Mutations in an antibody Fv designed against a Corynebacterium DUF4284 protein

The target is a putative DUF4284 family protein from Corynebacterium.

Target sequence: MSAHTEPVSIWVGDFASEAELEGYLAIDYSEIHDDDDFLASAFTQDFEIEYYDEDCREAYRAEIGGLSWQELVEPLSYAEYFADQIPDTIDEKTCVIAVYNLAFDGHITHKNGVVFVGCYEYHR

Starting Fv, with heavy chain (HC) and light chain (LC) each numbered sequentially: VH: QVQLVQSGGEVKKPGASVKVSCKASGYIFLGYTISWVRQAPGQGLEWMGWINPRFGYTNYEQKFQGRVTMTTDTSTGTAYMELRSLTSDDTAVYYCARTFRVGAFSLSRRYFDVWGQGTTVTVSS VL: DIQLTQSPDSLAVSLGERATINCKSSQSYLEDPLILKRMAWYQQKPGQPPKLLIYWGNKLQSGVPDRFSGSGSGTDFTLTISSLQAEDVAVYYCQQREVFSYTFGGGTKVDIK

Structure prediction before any mutation:
């Protein structure tokens, strides 16, 4: 087996509940009418992401406040490869969104309380 | 009704390959991932990998990497799993399962809410 | 990688009594906010494919009787059948996942005593 690096793009946010985070990320698959249909969520619209694989996404809202961004990222899959590179910022953010195998270019870094932290590398 | 219907059982000799089909109906095929899980006689469940039919991405469990190929035919809504270089240790029931989607919370859903009926593959000399 | 250890391997319970199945995750952090949400439970009756019972550690799948419940904290998770019925004779599997891969526990066979 060979090791290879893949990108992971990280955002933090300050949603008031898990339901609000869920609504931000939701894609309504009942809207697919053929193979070429574009589907959007508030998240992909805010950051102008054409598409990403939801099966390669992790997202959650922390149960407690006061965690740094680095602490918010630590429970994510493969975080041992990138967590120490995440800023140790402490602010009102309680949510993290990670999209694996997406190298977001950062053309939009802030929208609606959601902040693009960076694109990092991991390997499987 | 959401349904996964698998191809019939097969008997194979060591060294051969098997290709199992899984016909999906009752939902939007391109919107969901299909996993393959096997179960040797009297044993537990073993996840083999998944395929995302919209993007063509696959992810295989390490022990099957290099021996398994998962594909889809989006025109028929059918997923396929091919396992090569069979040995007697590959004798099992092979299931396809659809990934359950539960919105954004945690790690998105990714639980197997609909399973095919299973395909028995027997590898004997 | 995540490893799941189920106990006991088999369990015999009288009809109407409580059955308790344990699953221990190799994931080490007690305050991991995602660990419960990574857990699921499946029931497999003889000759049938598995059936999802519990997702997110404690949420009942549609159509599952309320005698089933899931709970857990840290690395220890429990499936409980509050009053065992004849149709509950099956093997039960816990499952946990990372972003790309899944791990099943070894299974717990539940029989009527």
């Amino acid at each position: 087996m060979s090791a290879h690096t893949e990108p992971v793009s990280i955002w933090v946010g300050d949603f008031a509940s898990e339901a609000e985070l869920e609504g931000y990320l939701a894609i309504d698959y009942s809207e697919i009418h053929d193979d070429d249909d574009f589907l959007a969520s508030a998240f992909t619209q805010d950051f102008e992401i054409e598409y990403y694989d939801e099966d390669c996404r992790e997202a959650y809202r922390a149960e407690i406040g006061g965690l740094s961004w680095q602490e918010l990222v630590e429970p994510l899959s493969y975080a041992e490869y990138f967590a120490d590179q995440i800023p140790d910022t402490i602010d009102e953010k309680t949510c993290v969104i990670a999209v694996y195998n997406l190298a977001f270019d950062g053309h939009i870094t802030h929208k609606n309380g959601v902040v693009f932290v960076g694109c990092y590398e991991y390997h499987r | 009704q959401v349904q996964l219907v698998q191809s019939g059982g097969e008997v194979k000799k060591p060294g051969a390959s098997v290709k199992v089909s899984c016909k999906a109906s009752g939902y939007i095929f391109l919107g969901y991932t299909i996993s393959w899980v096997r179960q040797a006689p009297g044993q537990g469940l073993e996840w083999m990998g998944w395929i995302n039919p919209r993007f063509g991405y696959t992810n295989y469990e390490q022990k099957f990497q290099g021996r398994v190929t998962m594909t889809t035919d989006t025109s028929t809504g059918t997923a396929y799993m091919e396992l090569r270089s069979l040995t007697s240790d590959d004798t099992a029931v092979y299931y396809c399962a659809r990934t359950f989607r539960v919105g954004a919370f945690s790690l998105s859903r990714r639980y197997f809410d609909v399973w095919g009926q299973g395909t028995t593959v027997t590898v004997s000399s | 990688d995540i490893q799941l250890t189920q106990s006991p391997d088999s369990l015999a319970v009288s009809l109407g009594e409580r059955a308790t199945i344990n699953c221990k995750s190799s994931q080490s952090y007690l305050e991991d906010p995602l660990i419960l949400k990574r857990m699921a439970w499946y029931q497999q009756k003889p000759g049938q494919p598995p059936k999802l019972l519990i997702y997110w550690g404690n949420k009942l799948q549609s159509g599952v009787p309320d005698r089933f419940s899931g709970s857990g904290s840290g690395t220890d998770f429990t499936l409980t059948i509050s009053s065992l019925q004849a149709e509950d004779v099956a093997v039960y599997y816990c499952q946990q996942r990372e972003v790309f891969s899944y791990t099943f526990g070894g299974g717990t066979k539940v029989d009527i005593k």

All structures and binding outcomes described here come from computation, not experiment.

In trial 1, HC F55Q + HC F105Y + LC F100A gives a variant predicted to associate less readily than the starting design, which remains the parent sequence. In the parent, HC F55 rests against target Y51, HC F105 against target E18, A19 and E22, and LC F100 among target C56, Y78, Y100, Y122 and R124. The variant cannot be placed reliably. Removing the LC ring plausibly leaves an aromatic patch uncovered, but any of the mutations could contribute.

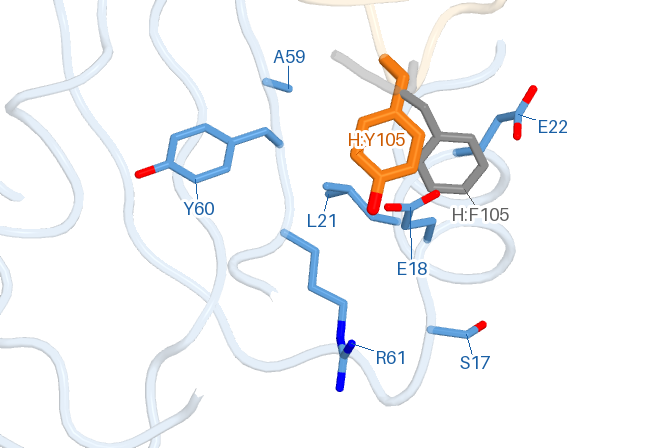
HC F105Y near target E18, E22 and Y60, with the old side chain in gray, the new one in orange and target residues in blue. Only one of the repeated predictions is pictured each time, with dashes for its possible hydrogen bonds; the discussion ignores those that don't recur across predictions.

In trial 2, HC R54Y + HC V102Q is predicted to outperform the parent sequence in binding. HC Y54 gives up the arginine's hydrogen bond to the target D37 backbone, keeps contact with target L39 and adds target Y29. HC Q102 reaches target Y29 and E54, whereas valine has no lasting partner. Elsewhere, HC L30 gains target Y29 and LC D32 gains target P75, while HC A104 loses target L25. Fuller coverage of the target Y29 ring may explain the benefit. Both mutations are carried forward.

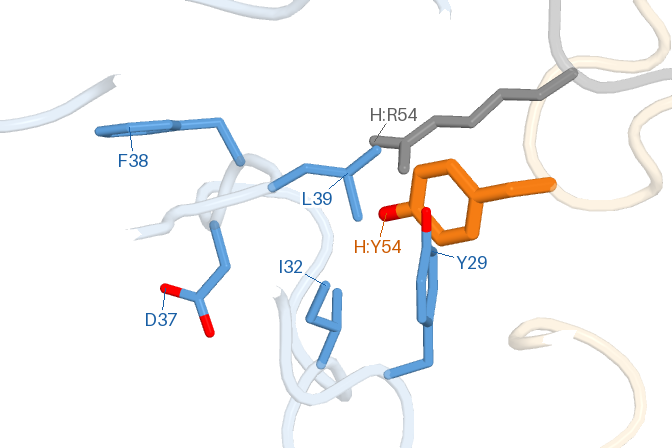
HC R54Y with target Y29, D37, F38 and L39.

In trial 3, LC R97K + LC F100L sharply lowers predicted affinity from the parent's baseline and is discarded. In the parent, LC R97 hydrogen-bonds to the target D55 backbone, and LC F100 lies against target Y78, Y100 and Y122. No dependable structure emerges for the variant. Lysine may fail to reproduce the arginine's bonding geometry, and leucine may fit the tyrosines less well than a flat ring.

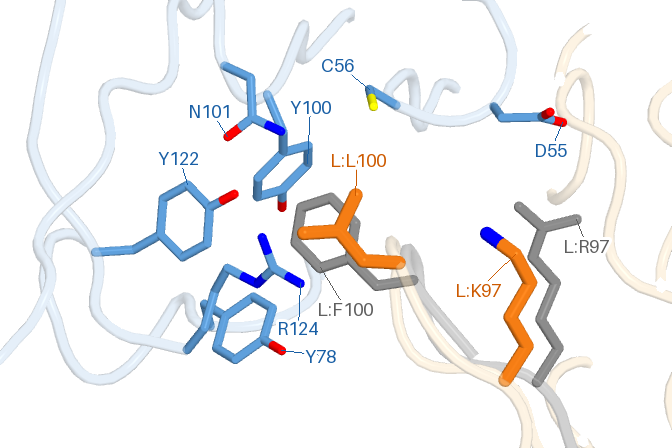
LC R97K + LC F100L with target D55, Y78, Y100 and Y122.

In trial 4, once HC T33S is in the sequence, affinity is expected to be about unchanged. Serine keeps the hydrogen bond from this CDR-H1 position to target D55 but loses the threonine's packing against it. The hydroxyl therefore seems to matter more than the methyl group. The parent sequence keeps threonine.

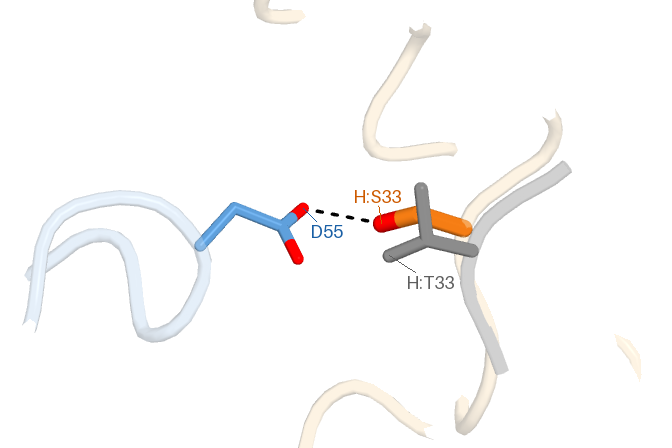
HC T33S beside target D55.

In trial 5, modelling suggests that HC I28N + HC W50Y + LC Y29D hinders recognition of the target. In the parent, HC I28 contacts target Y29 and S30, HC W50 covers target D55, and LC Y29 grazes target P75, L76 and S77. The variant's placement is uncertain, although reduced nonpolar surface and extra negative charge facing an acidic target are both plausible costs. None of the mutations is kept.

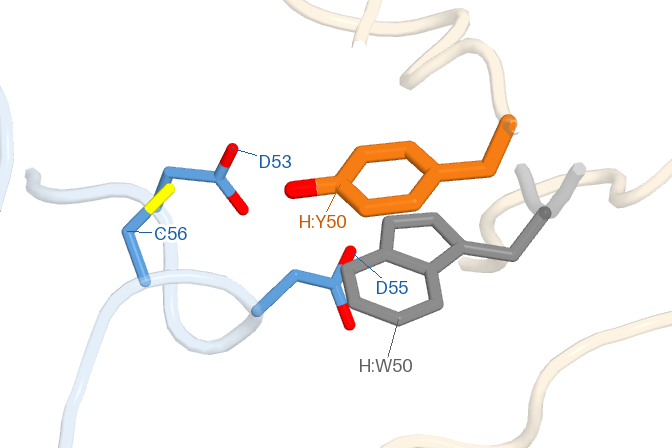
HC W50Y with target D53, D55 and C56.

In trial 6, HC T33I makes the computed interaction much weaker than that of the parent sequence and is rejected. Isoleucine lacks the hydroxyl that bonds to target D55, and the variant has no reliable binding geometry. Since serine is tolerated, the likely problem is a bulkier, nonpolar group beside a carboxylate that needs a hydrogen-bond donor.

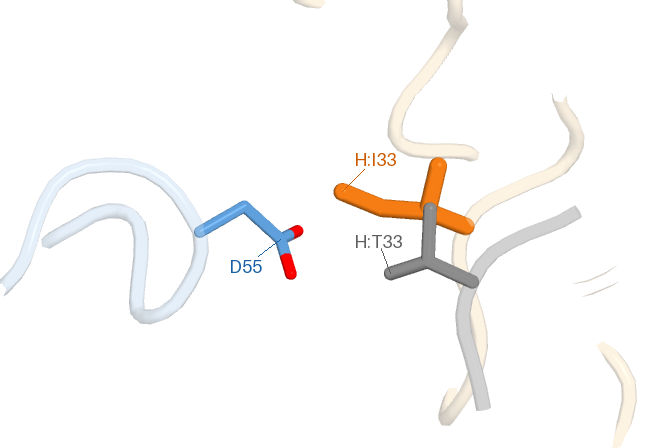
HC T33I beside target D55.

In trial 7, the HC G31D + LC F100E variant is predicted to associate far less readily than the parent sequence and is dropped. In the parent, HC G31 only brushes target Y29, while LC F100 occupies the target's tyrosine-rich patch. The new contacts cannot be assigned with confidence. Burying glutamate in that patch would probably be costly, and the acidic target may repel both added charges.

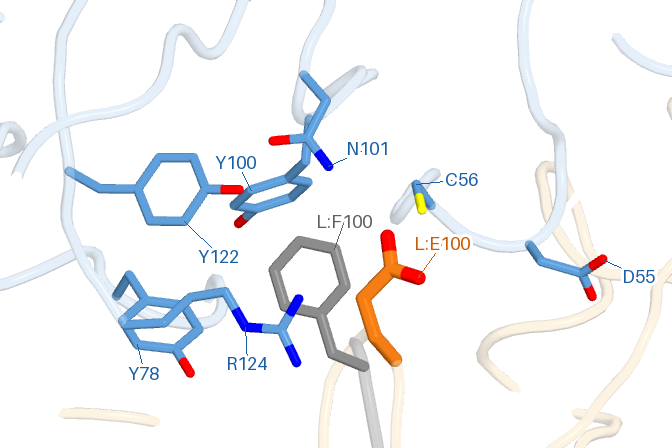
LC F100E, with the variant superimposed on the parent's pose, near target Y78, Y100, Y122 and R124.

In trial 8, HC F55I beats the parent sequence on predicted binding by a wide margin and is carried forward. Phenylalanine at this CDR-H2 position contacts target L39 and Y51, whereas isoleucine sits against target D53. Neighbouring HC Y54 gains a hydrogen bond to the target L39 backbone, and HC A104 reaches target L21. Meanwhile, HC L30 loses target Y29, and LC E98 loses its hydrogen bond and packing with target Y78. The smaller, branched side chain may let the loop settle better, although this mixed exchange does not fully explain so large a gain.

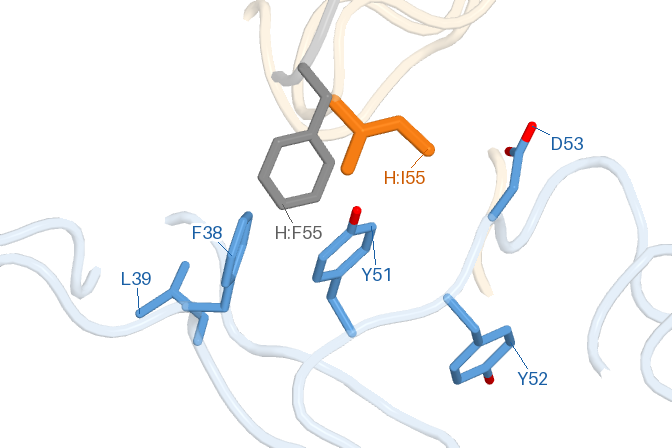
HC F55I with target L39, Y51 and D53.

In trial 9, HC Y54H lowers predicted affinity relative to the parent sequence, so tyrosine stays. Histidine preserves the contacts with target Y29 and L39, including the backbone hydrogen bond, but trades target F38 for packing and a hydrogen bond with target E54. Other contacts also appear, including a salt bridge from HC R109 to target E22. These additions leave the decline hard to explain, though the larger ring's packing against target F38 may outweigh them.

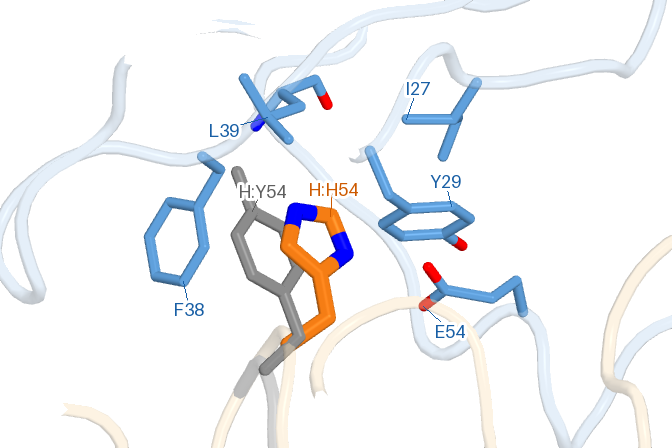
HC Y54H with target Y29, F38, L39 and E54.

In trial 10, with HC Y57L + HC R110Y in place, expected affinity stays roughly the same. HC L57 loses the tyrosine's hydrogen bond to target Y51 and only skims target D53. HC Y110 merely grazes target E58, giving up the arginine's bonds to the target E54 and R57 backbones. HC F105 also loses a backbone hydrogen bond with target A59. Relief of repulsion between HC R110 and target R57 may offset these losses. The parent sequence is unchanged.

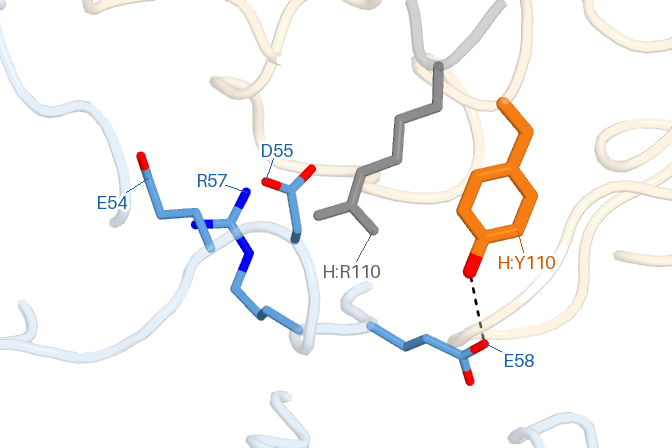
HC R110Y with target E54, D55, R57 and E58.

In trial 11, the model indicates that HC T33S + HC F105A + LC E98D enhances recognition, and all three enter the parent sequence. HC S33 retains the bond to target D55. In CDR-H3, HC A105 contacts target E22 on a helix, replacing the phenylalanine's packing with target A59 and Y60 and its backbone bond to A59. LC D98 hydrogen-bonds to target Y78, which the longer glutamate only brushes. HC W50 gains target C56, while HC R101 loses packing with target D55 and HC Q102 with target A26 and I27. Because HC T33S alone is about neutral, a better-placed carboxylate or a less crowded CDR-H3 may be responsible, but neither is isolated.

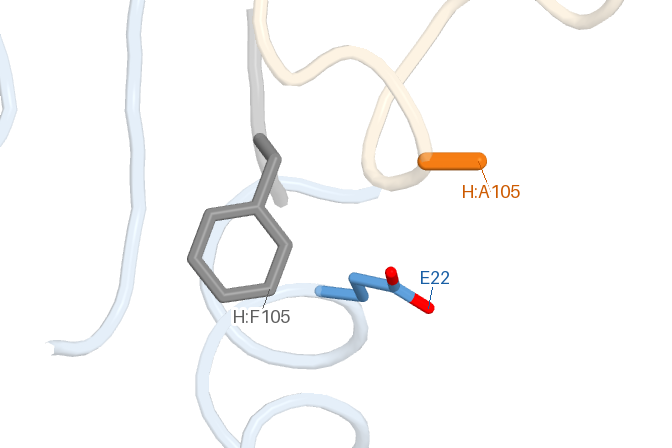
HC F105A beside target E22, with the earlier binder superimposed on the new pose.

In trial 12, HC Q102I + HC A104K + HC L107H makes the modelled interaction far weaker than the parent's and is not kept. HC I102 loses the glutamine's contact with target Y29 and scarcely reaches target E54. HC K104 trades faint contacts with target E22 and R57 for one with target A26, forming no salt bridge. HC H107 loses the leucine's packing against target Y60 and finds no stable replacement. Together, the mutations appear to loosen CDR-H3 from both target tyrosines.

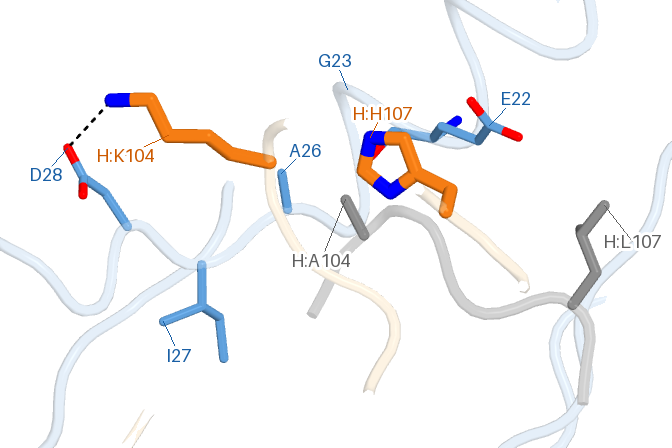
HC A104K + HC L107H near target E22, A26 and D28, with the earlier binder superimposed on the new pose.

In trial 13, the HC L30P + HC N52D + HC S106F variant is computed to associate much less readily than the parent sequence and is discarded. HC P30, like leucine, hardly meets target Y29. HC N52 hydrogen-bonds to target D53 and D55, whereas aspartate bonds to target Y51 and puts a negative charge beside target D53. Nearby, HC Y54 loses target F38 and its bond to the target L39 backbone, and HC I55 loses target D53. HC F106 reaches target E18, L21, A59 and Y60, well beyond the serine's light touch on A59, but repulsion at CDR-H2 plausibly outweighs the added packing.

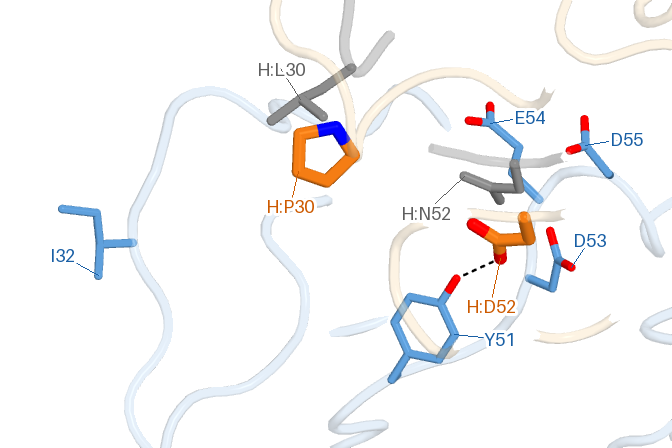
HC L30P + HC N52D with target Y51, D53 and D55.

In trial 14, HC S108N roughly ties with the parent sequence on predicted binding and is not adopted. Serine makes only glancing contact with target R57, and asparagine has no persistent partner, suggesting that this CDR-H3 side chain contributes little.

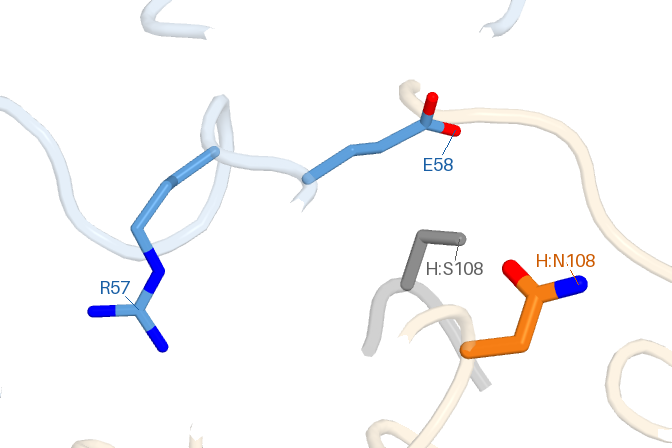
HC S108N near target R57 and E58.

In trial 15, HC Y57Q + LC D32S + LC P33A keeps predicted affinity near the parent's baseline. HC Q57 loses the bond to target Y51 and most of the contact with target D53. In CDR-L1, LC S32 leaves target P75 to contact target I64 and form a backbone hydrogen bond with target E63, while LC A33 stays against target P75 as proline does. LC D98 loses its bond to target Y78. Gains and losses may cancel, and the parent sequence is retained.

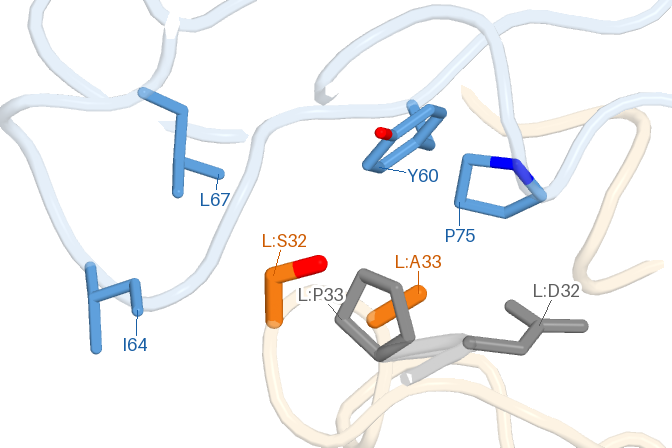
LC D32S + LC P33A near target I64 and P75, with the earlier binder superimposed on the new pose.

The best design comes from trial 11 and is predicted to bind far better than the starting Fv. It carries HC T33S + HC R54Y + HC F55I + HC V102Q + HC F105A + LC E98D.

Final sequence: VH: QVQLVQSGGEVKKPGASVKVSCKASGYIFLGYSISWVRQAPGQGLEWMGWINPYIGYTNYEQKFQGRVTMTTDTSTGTAYMELRSLTSDDTAVYYCARTFRQGAASLSRRYFDVWGQGTTVTVSS VL: DIQLTQSPDSLAVSLGERATINCKSSQSYLEDPLILKRMAWYQQKPGQPPKLLIYWGNKLQSGVPDRFSGSGSGTDFTLTISSLQAEDVAVYYCQQRDVFSYTFGGGTKVDIK

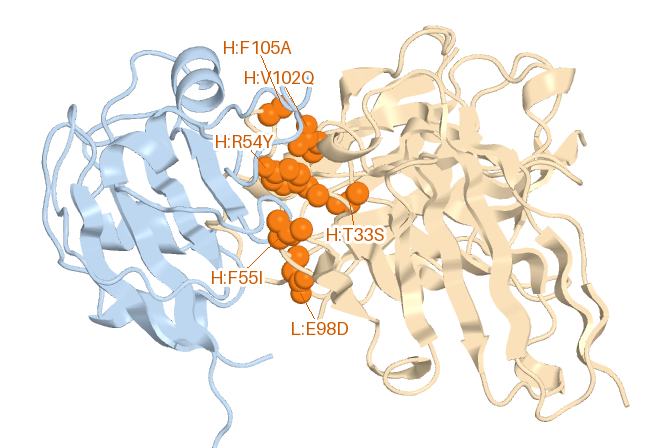
The whole final complex, with the target in pale blue, the binder in pale orange and side chains that differ from the start as orange spheres.

The predictions favor neutral hydrogen-bond donors facing the target's acidic D53–D55 loop: a small hydroxyl residue at HC 33 and asparagine at HC 52, with HC W50 packed alongside. They prefer tyrosine to histidine at HC 54, against target Y29, F38 and L39, and strongly prefer isoleucine to phenylalanine at HC 55. Combined mutations give less direct support to HC Q102 against target Y29, HC L107 against target Y60, a small residue at HC 105 and aspartate at LC 98. LC V99 and LC F100 cover the patch around target Y78 and Y100, and every variant lacking that phenylalanine fares worse, although each carries other mutations. HC 57, 108 and 110 and LC 32 and 33 appear more tolerant. The predictions argue against nonpolar bulk at HC 33, negative charge beside target D53 and loss of the aromatic ring at LC 100.